# Tuning a nanobody against a response regulator receiver domain

The target is a response regulator receiver domain-containing protein from Tepidamorphaceae, possibly just one domain of it. The site spans two helices and their adjoining loops, mixing hydrophobic and charged side chains.

Target sequence: MFHVVEDDAAVADALVLMLREFDHEVRSYPDAEEFLREARLAGSDTVIVDLALPGMGGGELVRFLETIADPPRVVVISGEPQGELDRHLEGLPKLPVIRKPVDVEDLRRLF

Starting nanobody: DVQLVESGGGLVQPGGSLRLSCAASESIFSGNDMAWYRQGPGEQRELVAVISTAGGTFYADSVKGRFTISRDNAKNMVYLLMSNLRPEDTAVYYCNRLQEGPWGQGTQVTVSS

Co-folded model of the target and the binder:
């Protein structure tokens, strides 16, 4: 199952539609707090996180997910300049990164 | 079967501190990420802080830098140290696992001058 944490409804909807085209189950969440409250995570799940989330930052969410029992696969999406992206990912293990705008080929590489 | 008991709430002045405690049953606590939630008057219950089994923490922006979550795995206890309390922190505080189970009674925190 895929989980999409993205505050931009248009981006979230596009990701959901693209992933469902590959016959994946997908749920989206507008922020980190709703995701943590509502998601039922399994180690086989994939979480796609926008680094530029309001409130709780996407980088903080990624760091937290590494510490939970049975951590999911984490993929980062970003529309930020490379310098901002590097700063958000500082200290994290190497993660798949998809630059916005997201297209079908970017998602195909996750499979 | 008593599953969750929150305690440590009370009346405190702005700028004060409180330490909340949660005694959880083994079935709720063991192997699970734990969290504190709160519900203010007329509000929905909101996530305040999370602590993973490995000790990683995550805080709501409204409490970051003021609240500290901790756990004692030997005692099946979760704690919330609240500092620099503000009137807007007034709520009933609940603990649970992050994948919410049955709720306890909660503990009332009231911040008033």
């Amino acid at each position: 199952m895929f989980h999409v944490v993205e505050d931009d409804a248009a981006v979230a909807d596009a990701l959901v539609l693209m992933l469902r085209e590959f016959d994946h189950e997908v749920r989206s969440y507008p922020d980190a707090e709703e995701f943590l409250r509502e998601a039922r995570l399994a180690g086989s799940d994939t979480v796609i996180v926008d680094l530029a989330l309001p409130g709780m930052g996407g980088g903080e969410l990624v760091r937290f997910l590494e510490t939970i029992a049975d951590p999911p696969r984490v993929v980062v999406i970003s529309g930020e300049p490379q310098g901002e992206l590097d700063r958000h990912l500082e200290g994290l293990p190497k993660l798949p990164v998809i630059r916005k705008p997201v297209d079908v080929e970017d998602l195909r590489r996750l499979f | 079967d008593v599953q969750l008991v929150e305690s440590g709430g009370g009346l405190v002045q702005p700028g004060g501190s409180l330490r909340l405690s949660c005694a959880a049953s083994e079935s709720i606590f063991s192997g699970n990420d734990m969290a504190w939630y709160r519900q203010g008057p007329g509000e929905q219950r909101e996530l305040v802080a999370v602590i993973s089994t490995a000790g990683g923490t995550f805080y709501a922006d409204s409490v970051k830098g003021r609240f500290t979550i901790s756990r004692d795995n030997a005692k099946n206890m979760v704690y919330l140290l609240m500092s620099n309390l503000r009137p807007e922190d007034t709520a009933v505080y609940y603990c649970n696992r992050l994948q919410e189970g049955p709720w306890g009674q909660g503990t009332q925190v009231t911040v008033s001058s």

Numbering runs sequentially along each chain, not by an antibody scheme. Every structure and binding outcome here is computed, with nothing measured in a lab.

At the start, the binder's CDR2 covers target L36, M56, L61, F64, T67 and I68, while CDR3 meets target L36 through R40. Each variant is compared with its parent, the best design so far.

## CDR3 and the rim near target I68

The first mutation is Q99N. Binder Q99 hydrogen-bonds to the backbone of target A39 and rests against R40. Predicted binding is essentially unchanged, so the parent stays. Asparagine makes the same contacts, suggesting that a shorter amide reaches well enough.

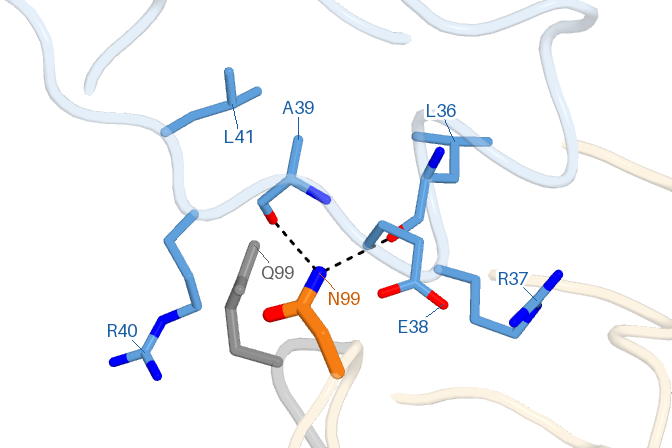
Q99N beside target L36 through L41, with the old side chain gray, the new one orange and target residues blue. These views use one predicted model apiece and draw its polar contacts as dashes; the discussion ignores those that don't recur across predictions.

D33R and T53F come together, at binder residues that only graze target I68 and A69, respectively. The variant ranks far worse and has no reliable pose. Both side chains grow considerably and may crowd this rim, though either could be responsible.

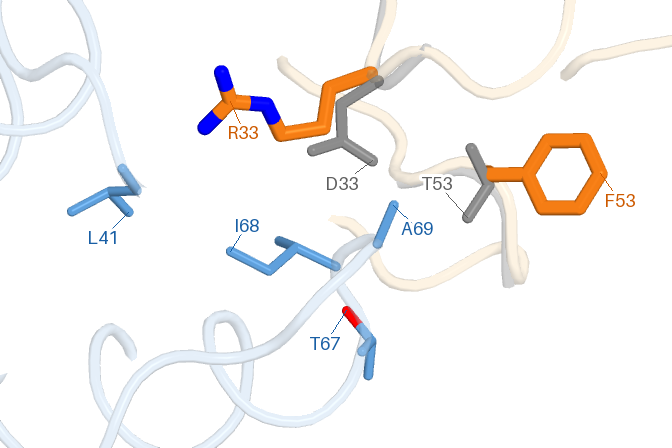
D33R and T53F laid onto the parent's pose, near target T67, I68 and A69.

D33M alone replaces the aspartate that brushes target I68. Predicted binding is weaker, and the binder's placement becomes uncertain. A hydrophobic neighbor might seem to invite methionine, but its length may not fit.

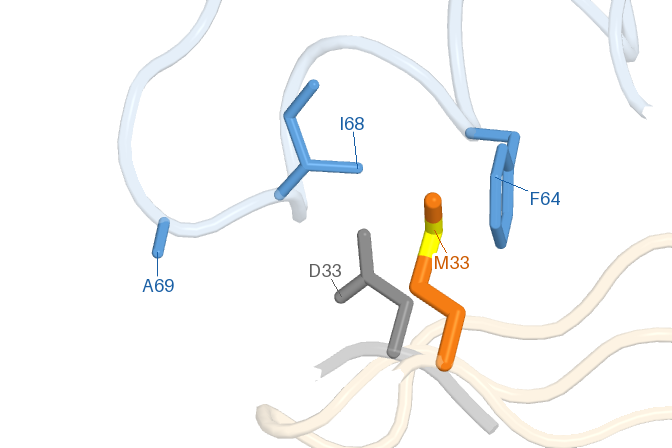
D33M with target F64, I68 and A69.

Next, D33N is paired with Q99N, changing the residues by target I68 and by A39 and R40. This variant ranks better and becomes the parent. N33 still only skims I68, but N99 now hydrogen-bonds to the backbone of target L36, R37 and A39 while keeping R40. Binder Y37 also gains contact with target R37, and binder L47 forms a backbone hydrogen bond to target E33. Since Q99N alone was neutral, D33N appears to matter, at least in this pairing. Removing a charge without adding bulk may let the binder settle closer.

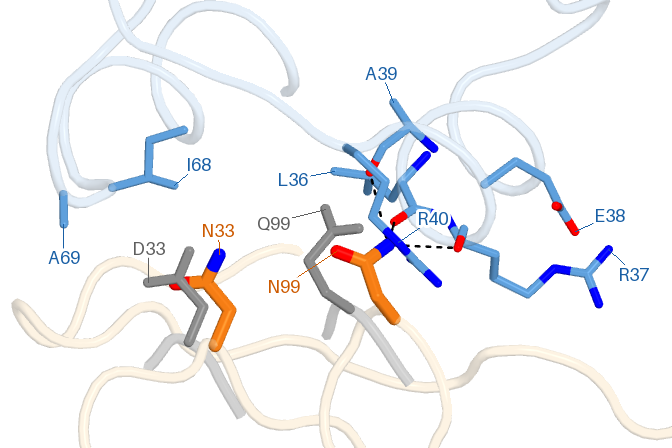
Q99N and D33N with target L36 through R40, I68 and A69.

## CDR2 margins and neighboring loops

T53S removes a methyl group from a binder residue that lightly touches target A69. It underperforms in silico. Serine keeps that faint contact, but binder Y37 loses target R37. The methyl may help shape the loop, although the local contacts do not explain the result.

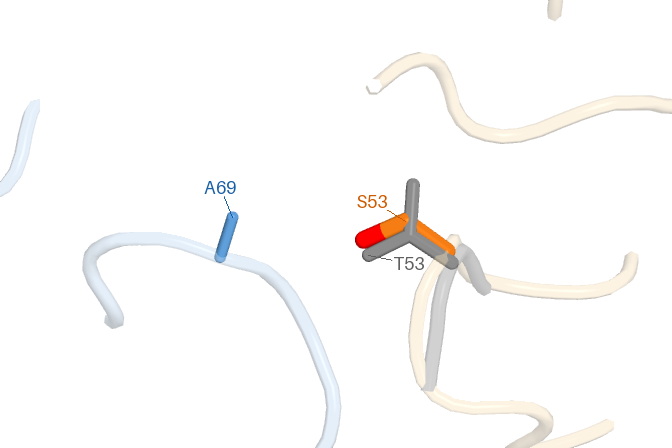
T53S next to target A69.

Y59E changes a binder tyrosine at the fringe of target M56, and predicted binding is weaker. Glutamate still grazes M56, but three binder contacts vanish: Y37 with target R37, L47's hydrogen bond to target E33, and F58 with target E60. Extra negative charge plausibly suits this acidic neighborhood poorly.

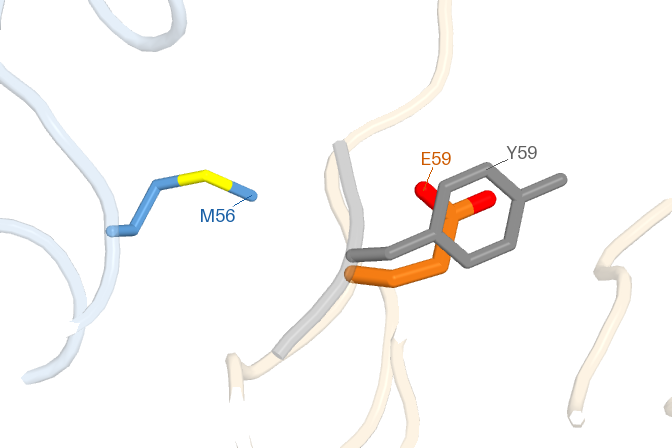
Y59E next to target M56.

G56R puts a long, charged side chain where the binder's glycine just brushes target F64 and T67. The result ranks far worse, with no trustworthy docking. Arginine may lack room, or the CDR2 turn may need glycine's backbone freedom.

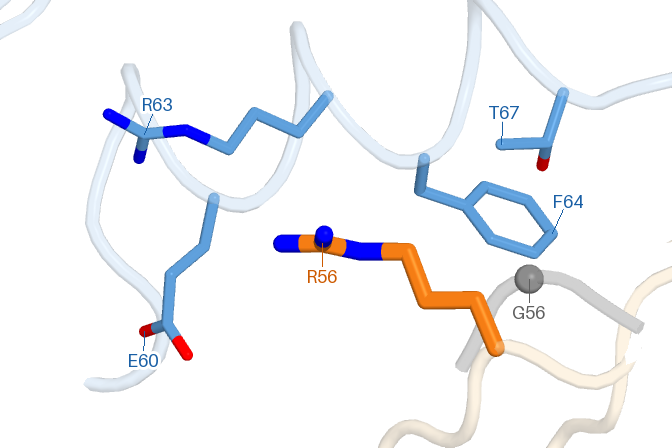
G56R with target E60, R63, F64 and T67.

N33Y swaps the small binder amide near target I68 for an aromatic ring. Predicted binding is much weaker, and no clear pose emerges. Together with methionine and arginine, this suggests that position 33 has little space.

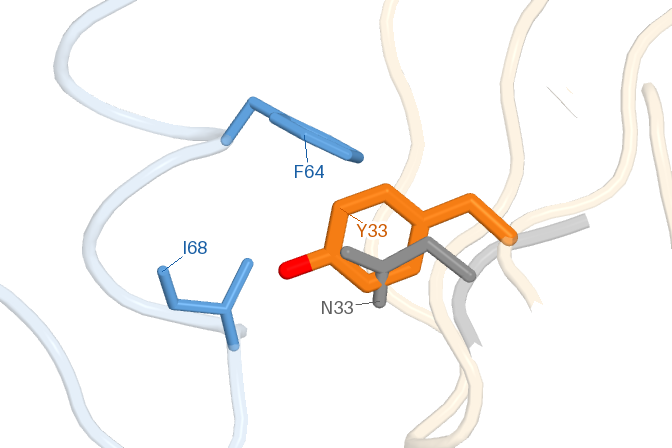
N33Y with target F64 and I68.

## The hydrophobic face around target L36 and F64

Y59R and L98H alter binder residues that, respectively, graze target M56 and sit against target L36. The pair underperforms badly in silico and cannot be placed with confidence. Histidine is a more polar partner for L36, and arginine removes the ring at 59, but their effects cannot be separated.

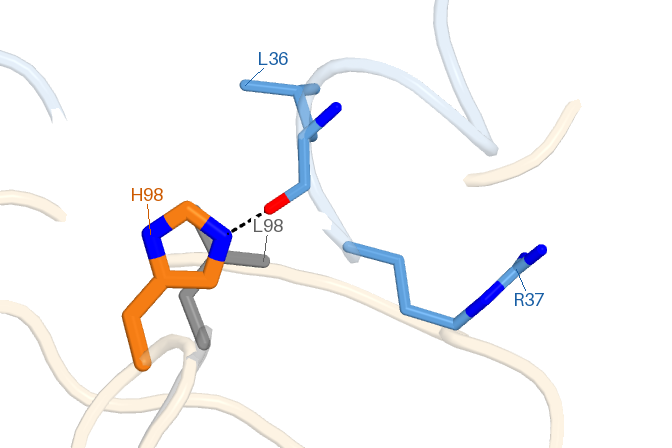
L98H with target L36 and R37.

G56P is combined with F58Y. Binder G56 lies lightly against target F64 and T67, while F58 contacts target A32, L36, M56, E60, L61 and F64. This ranks far worse, leaving the pose unresolved. Proline could distort the turn, or tyrosine's hydroxyl could be buried without a partner.

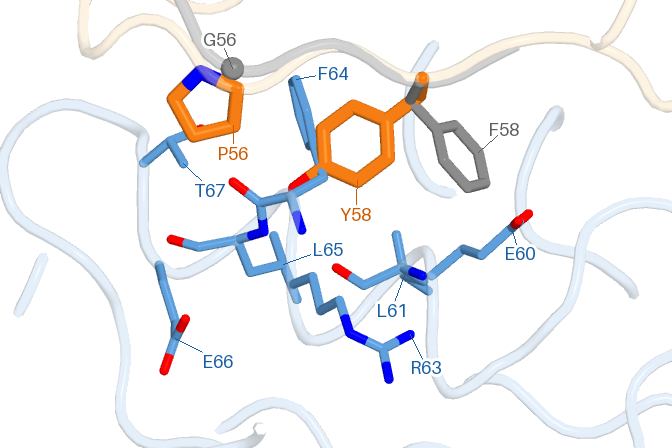
F58Y and G56P laid onto the parent's pose, with target E60, L61, F64 and T67.

F58Y returns with N33P, changing both that broad binder contact and the slight one with target I68. Predicted binding is far weaker, with no dependable pose. The hydroxyl is again a suspect, but proline could equally disturb CDR1.

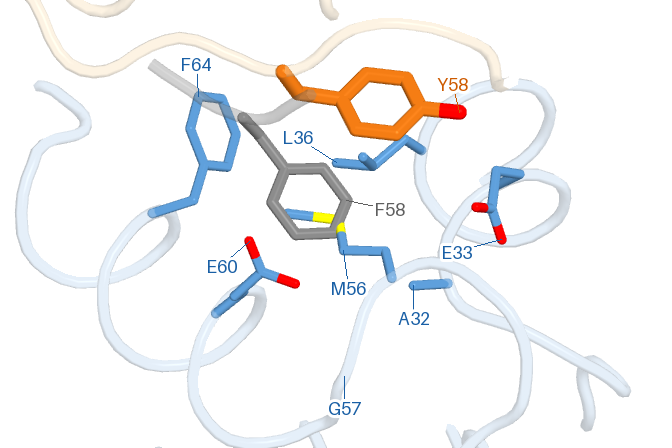
F58Y with target A32, E33, L36, M56, E60 and F64.

L98F enlarges the binder leucine lying against target L36. It ranks much worse, and the prediction finds no convincing arrangement. Because this is a single mutation, it suggests that hydrophobicity is not enough here: a flat, bulky ring probably fits less well than leucine.

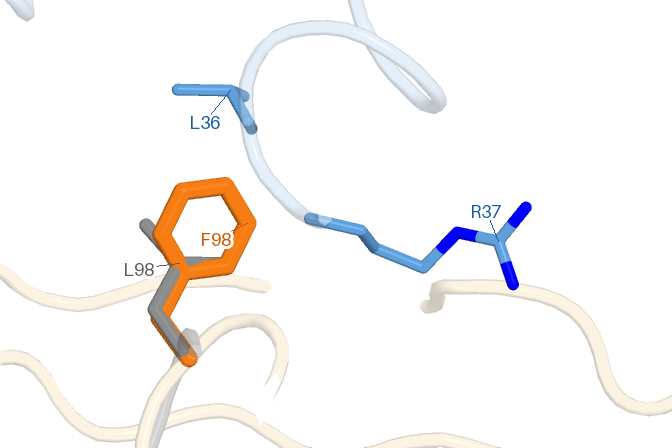
L98F laid onto the parent's pose, near target L36 and R37.

I51F and Y59F involve binder residues with only glancing contacts, to target F64 and M56 respectively. The variant falls far below the parent in silico and lacks a credible pose. Position 51 usually points into a nanobody's core, where a ring could disrupt packing, though the lost hydroxyl at 59 may also matter.

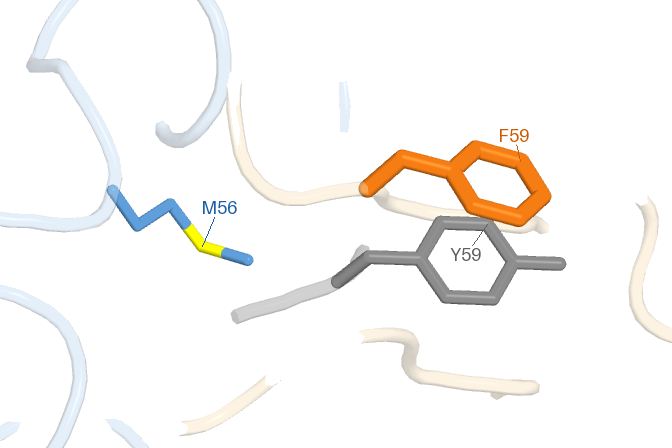
Y59F next to target M56.

V50T joins F58Y, changing two binder residues that both press against target F64. Predicted binding is much weaker, and the docking is uncertain. Each adds a hydroxyl to a greasy contact, which is probably costly. All three F58Y variants fare poorly, but none isolates it.

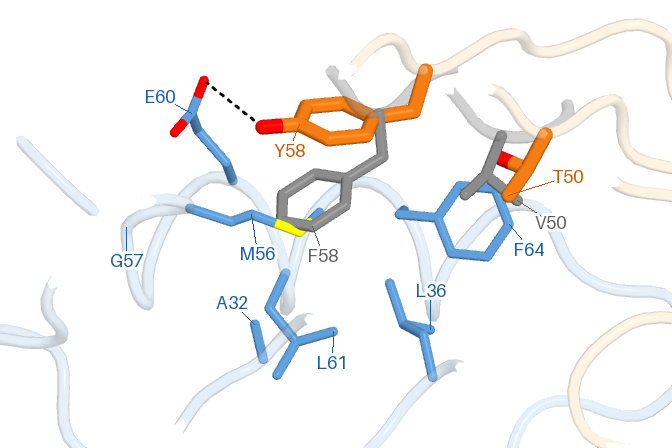
F58Y and V50T with target L36, M56, L61 and F64.

L98D and N99Y replace the binder's contact with target L36 and the amide that bonds to the target backbone beside R40. The variant ranks far worse, without a settled pose. Aspartate puts charge against a leucine, and tyrosine is unlikely to reproduce the amide's hydrogen bonds, so either could hurt.

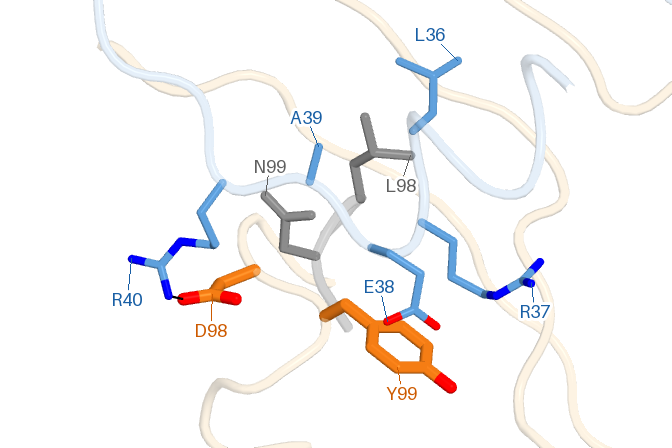
N99Y and L98D with target L36 through R40.

## Outer CDR1 and the CDR2 strands

S30R changes a binder residue with no consistent target contact. Predicted binding is weaker. Arginine finds no steady partner either, and binder Y37 loses target R37. Any effect is presumably indirect, and the contacts offer no clear cause.

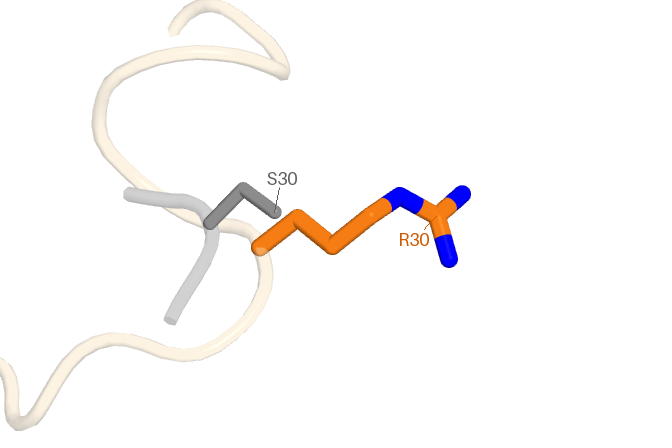
S30R, with no target residue close enough to be drawn.

I51P replaces the binder isoleucine that just reaches target F64. It underperforms severely in silico and yields no reliable complex. Proline lacks a backbone NH and may disrupt the strand that positions binder V50 and S52.

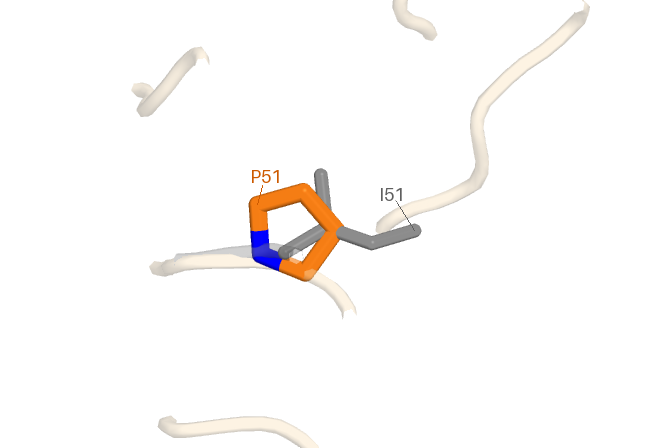
I51P laid onto the parent's pose, with no target residue close enough to be drawn.

F58I replaces the binder ring that spans target A32, L36, M56, E60, L61 and F64. Predicted binding is far stronger, and the mutation is kept. Isoleucine retains all those partners except A32. Binder L47 gains contact with target M56 while losing its backbone hydrogen bond to E33, and binder D61 no longer sits close to the like-charged target E60. A compact, branched hydrophobe probably lets the surfaces fit more snugly, with less charge repulsion.

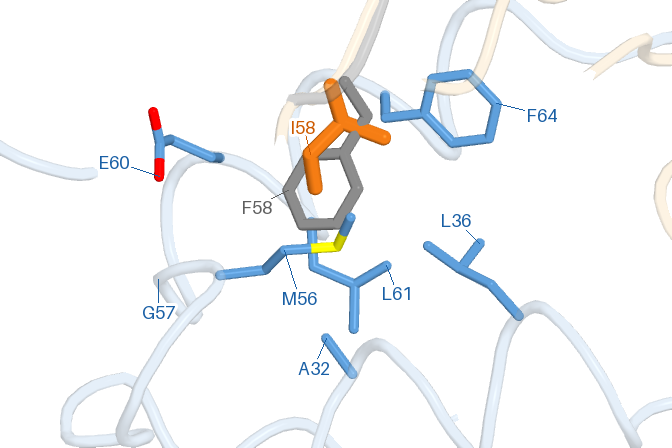
F58I with target A32, L36, M56, E60, L61 and F64.

## What this target wants from a binder

The best design carries D33N, F58I and Q99N. It ranks far better than the start, and its predicted interface is moderately confident.

Final nanobody: DVQLVESGGGLVQPGGSLRLSCAASESIFSGNNMAWYRQGPGEQRELVAVISTAGGTIYADSVKGRFTISRDNAKNMVYLLMSNLRPEDTAVYYCNRLNEGPWGQGTQVTVSS

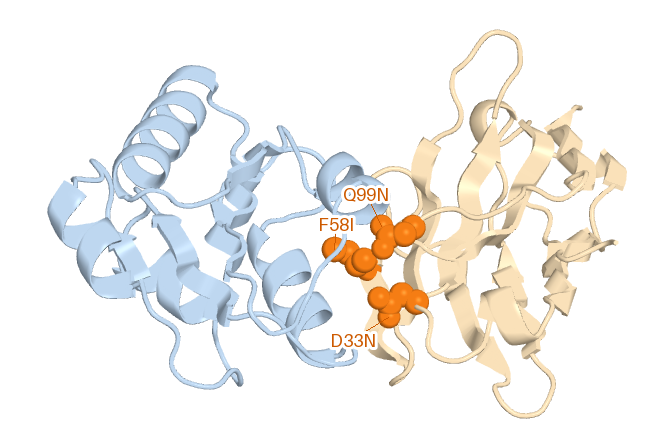
The final complex, with the target pale blue, the binder pale orange and side chains that differ from the start as orange spheres.

The predictions favor a center of modestly sized aliphatic side chains. Binder I58 covers target L36, M56, L61 and F64, supported by binder V50 against F64, L98 against L36 and L47 against L36 and M56. Isoleucine outranks phenylalanine at 58, as leucine does at 98.

Polar contacts surround that center in the model. Binder S52 hydrogen-bonds to target T67, binder K64 forms a salt bridge with target E60, and binder Y37 leans on target R37, though none of these three positions was varied. Position 99 suits an amide that can reach the target backbone around A39, and position 33 does best with small, neutral asparagine.

The predictions argue against bulk at 33 and 98, proline at 51, arginine at 30 or 56, serine at 53 and glutamate at 59. Added hydroxyls at 50 and 58 look unfavorable too, though that evidence comes only from paired mutations. Even residues that hardly touch the target deserve care, since they may hold the contacting loops in place.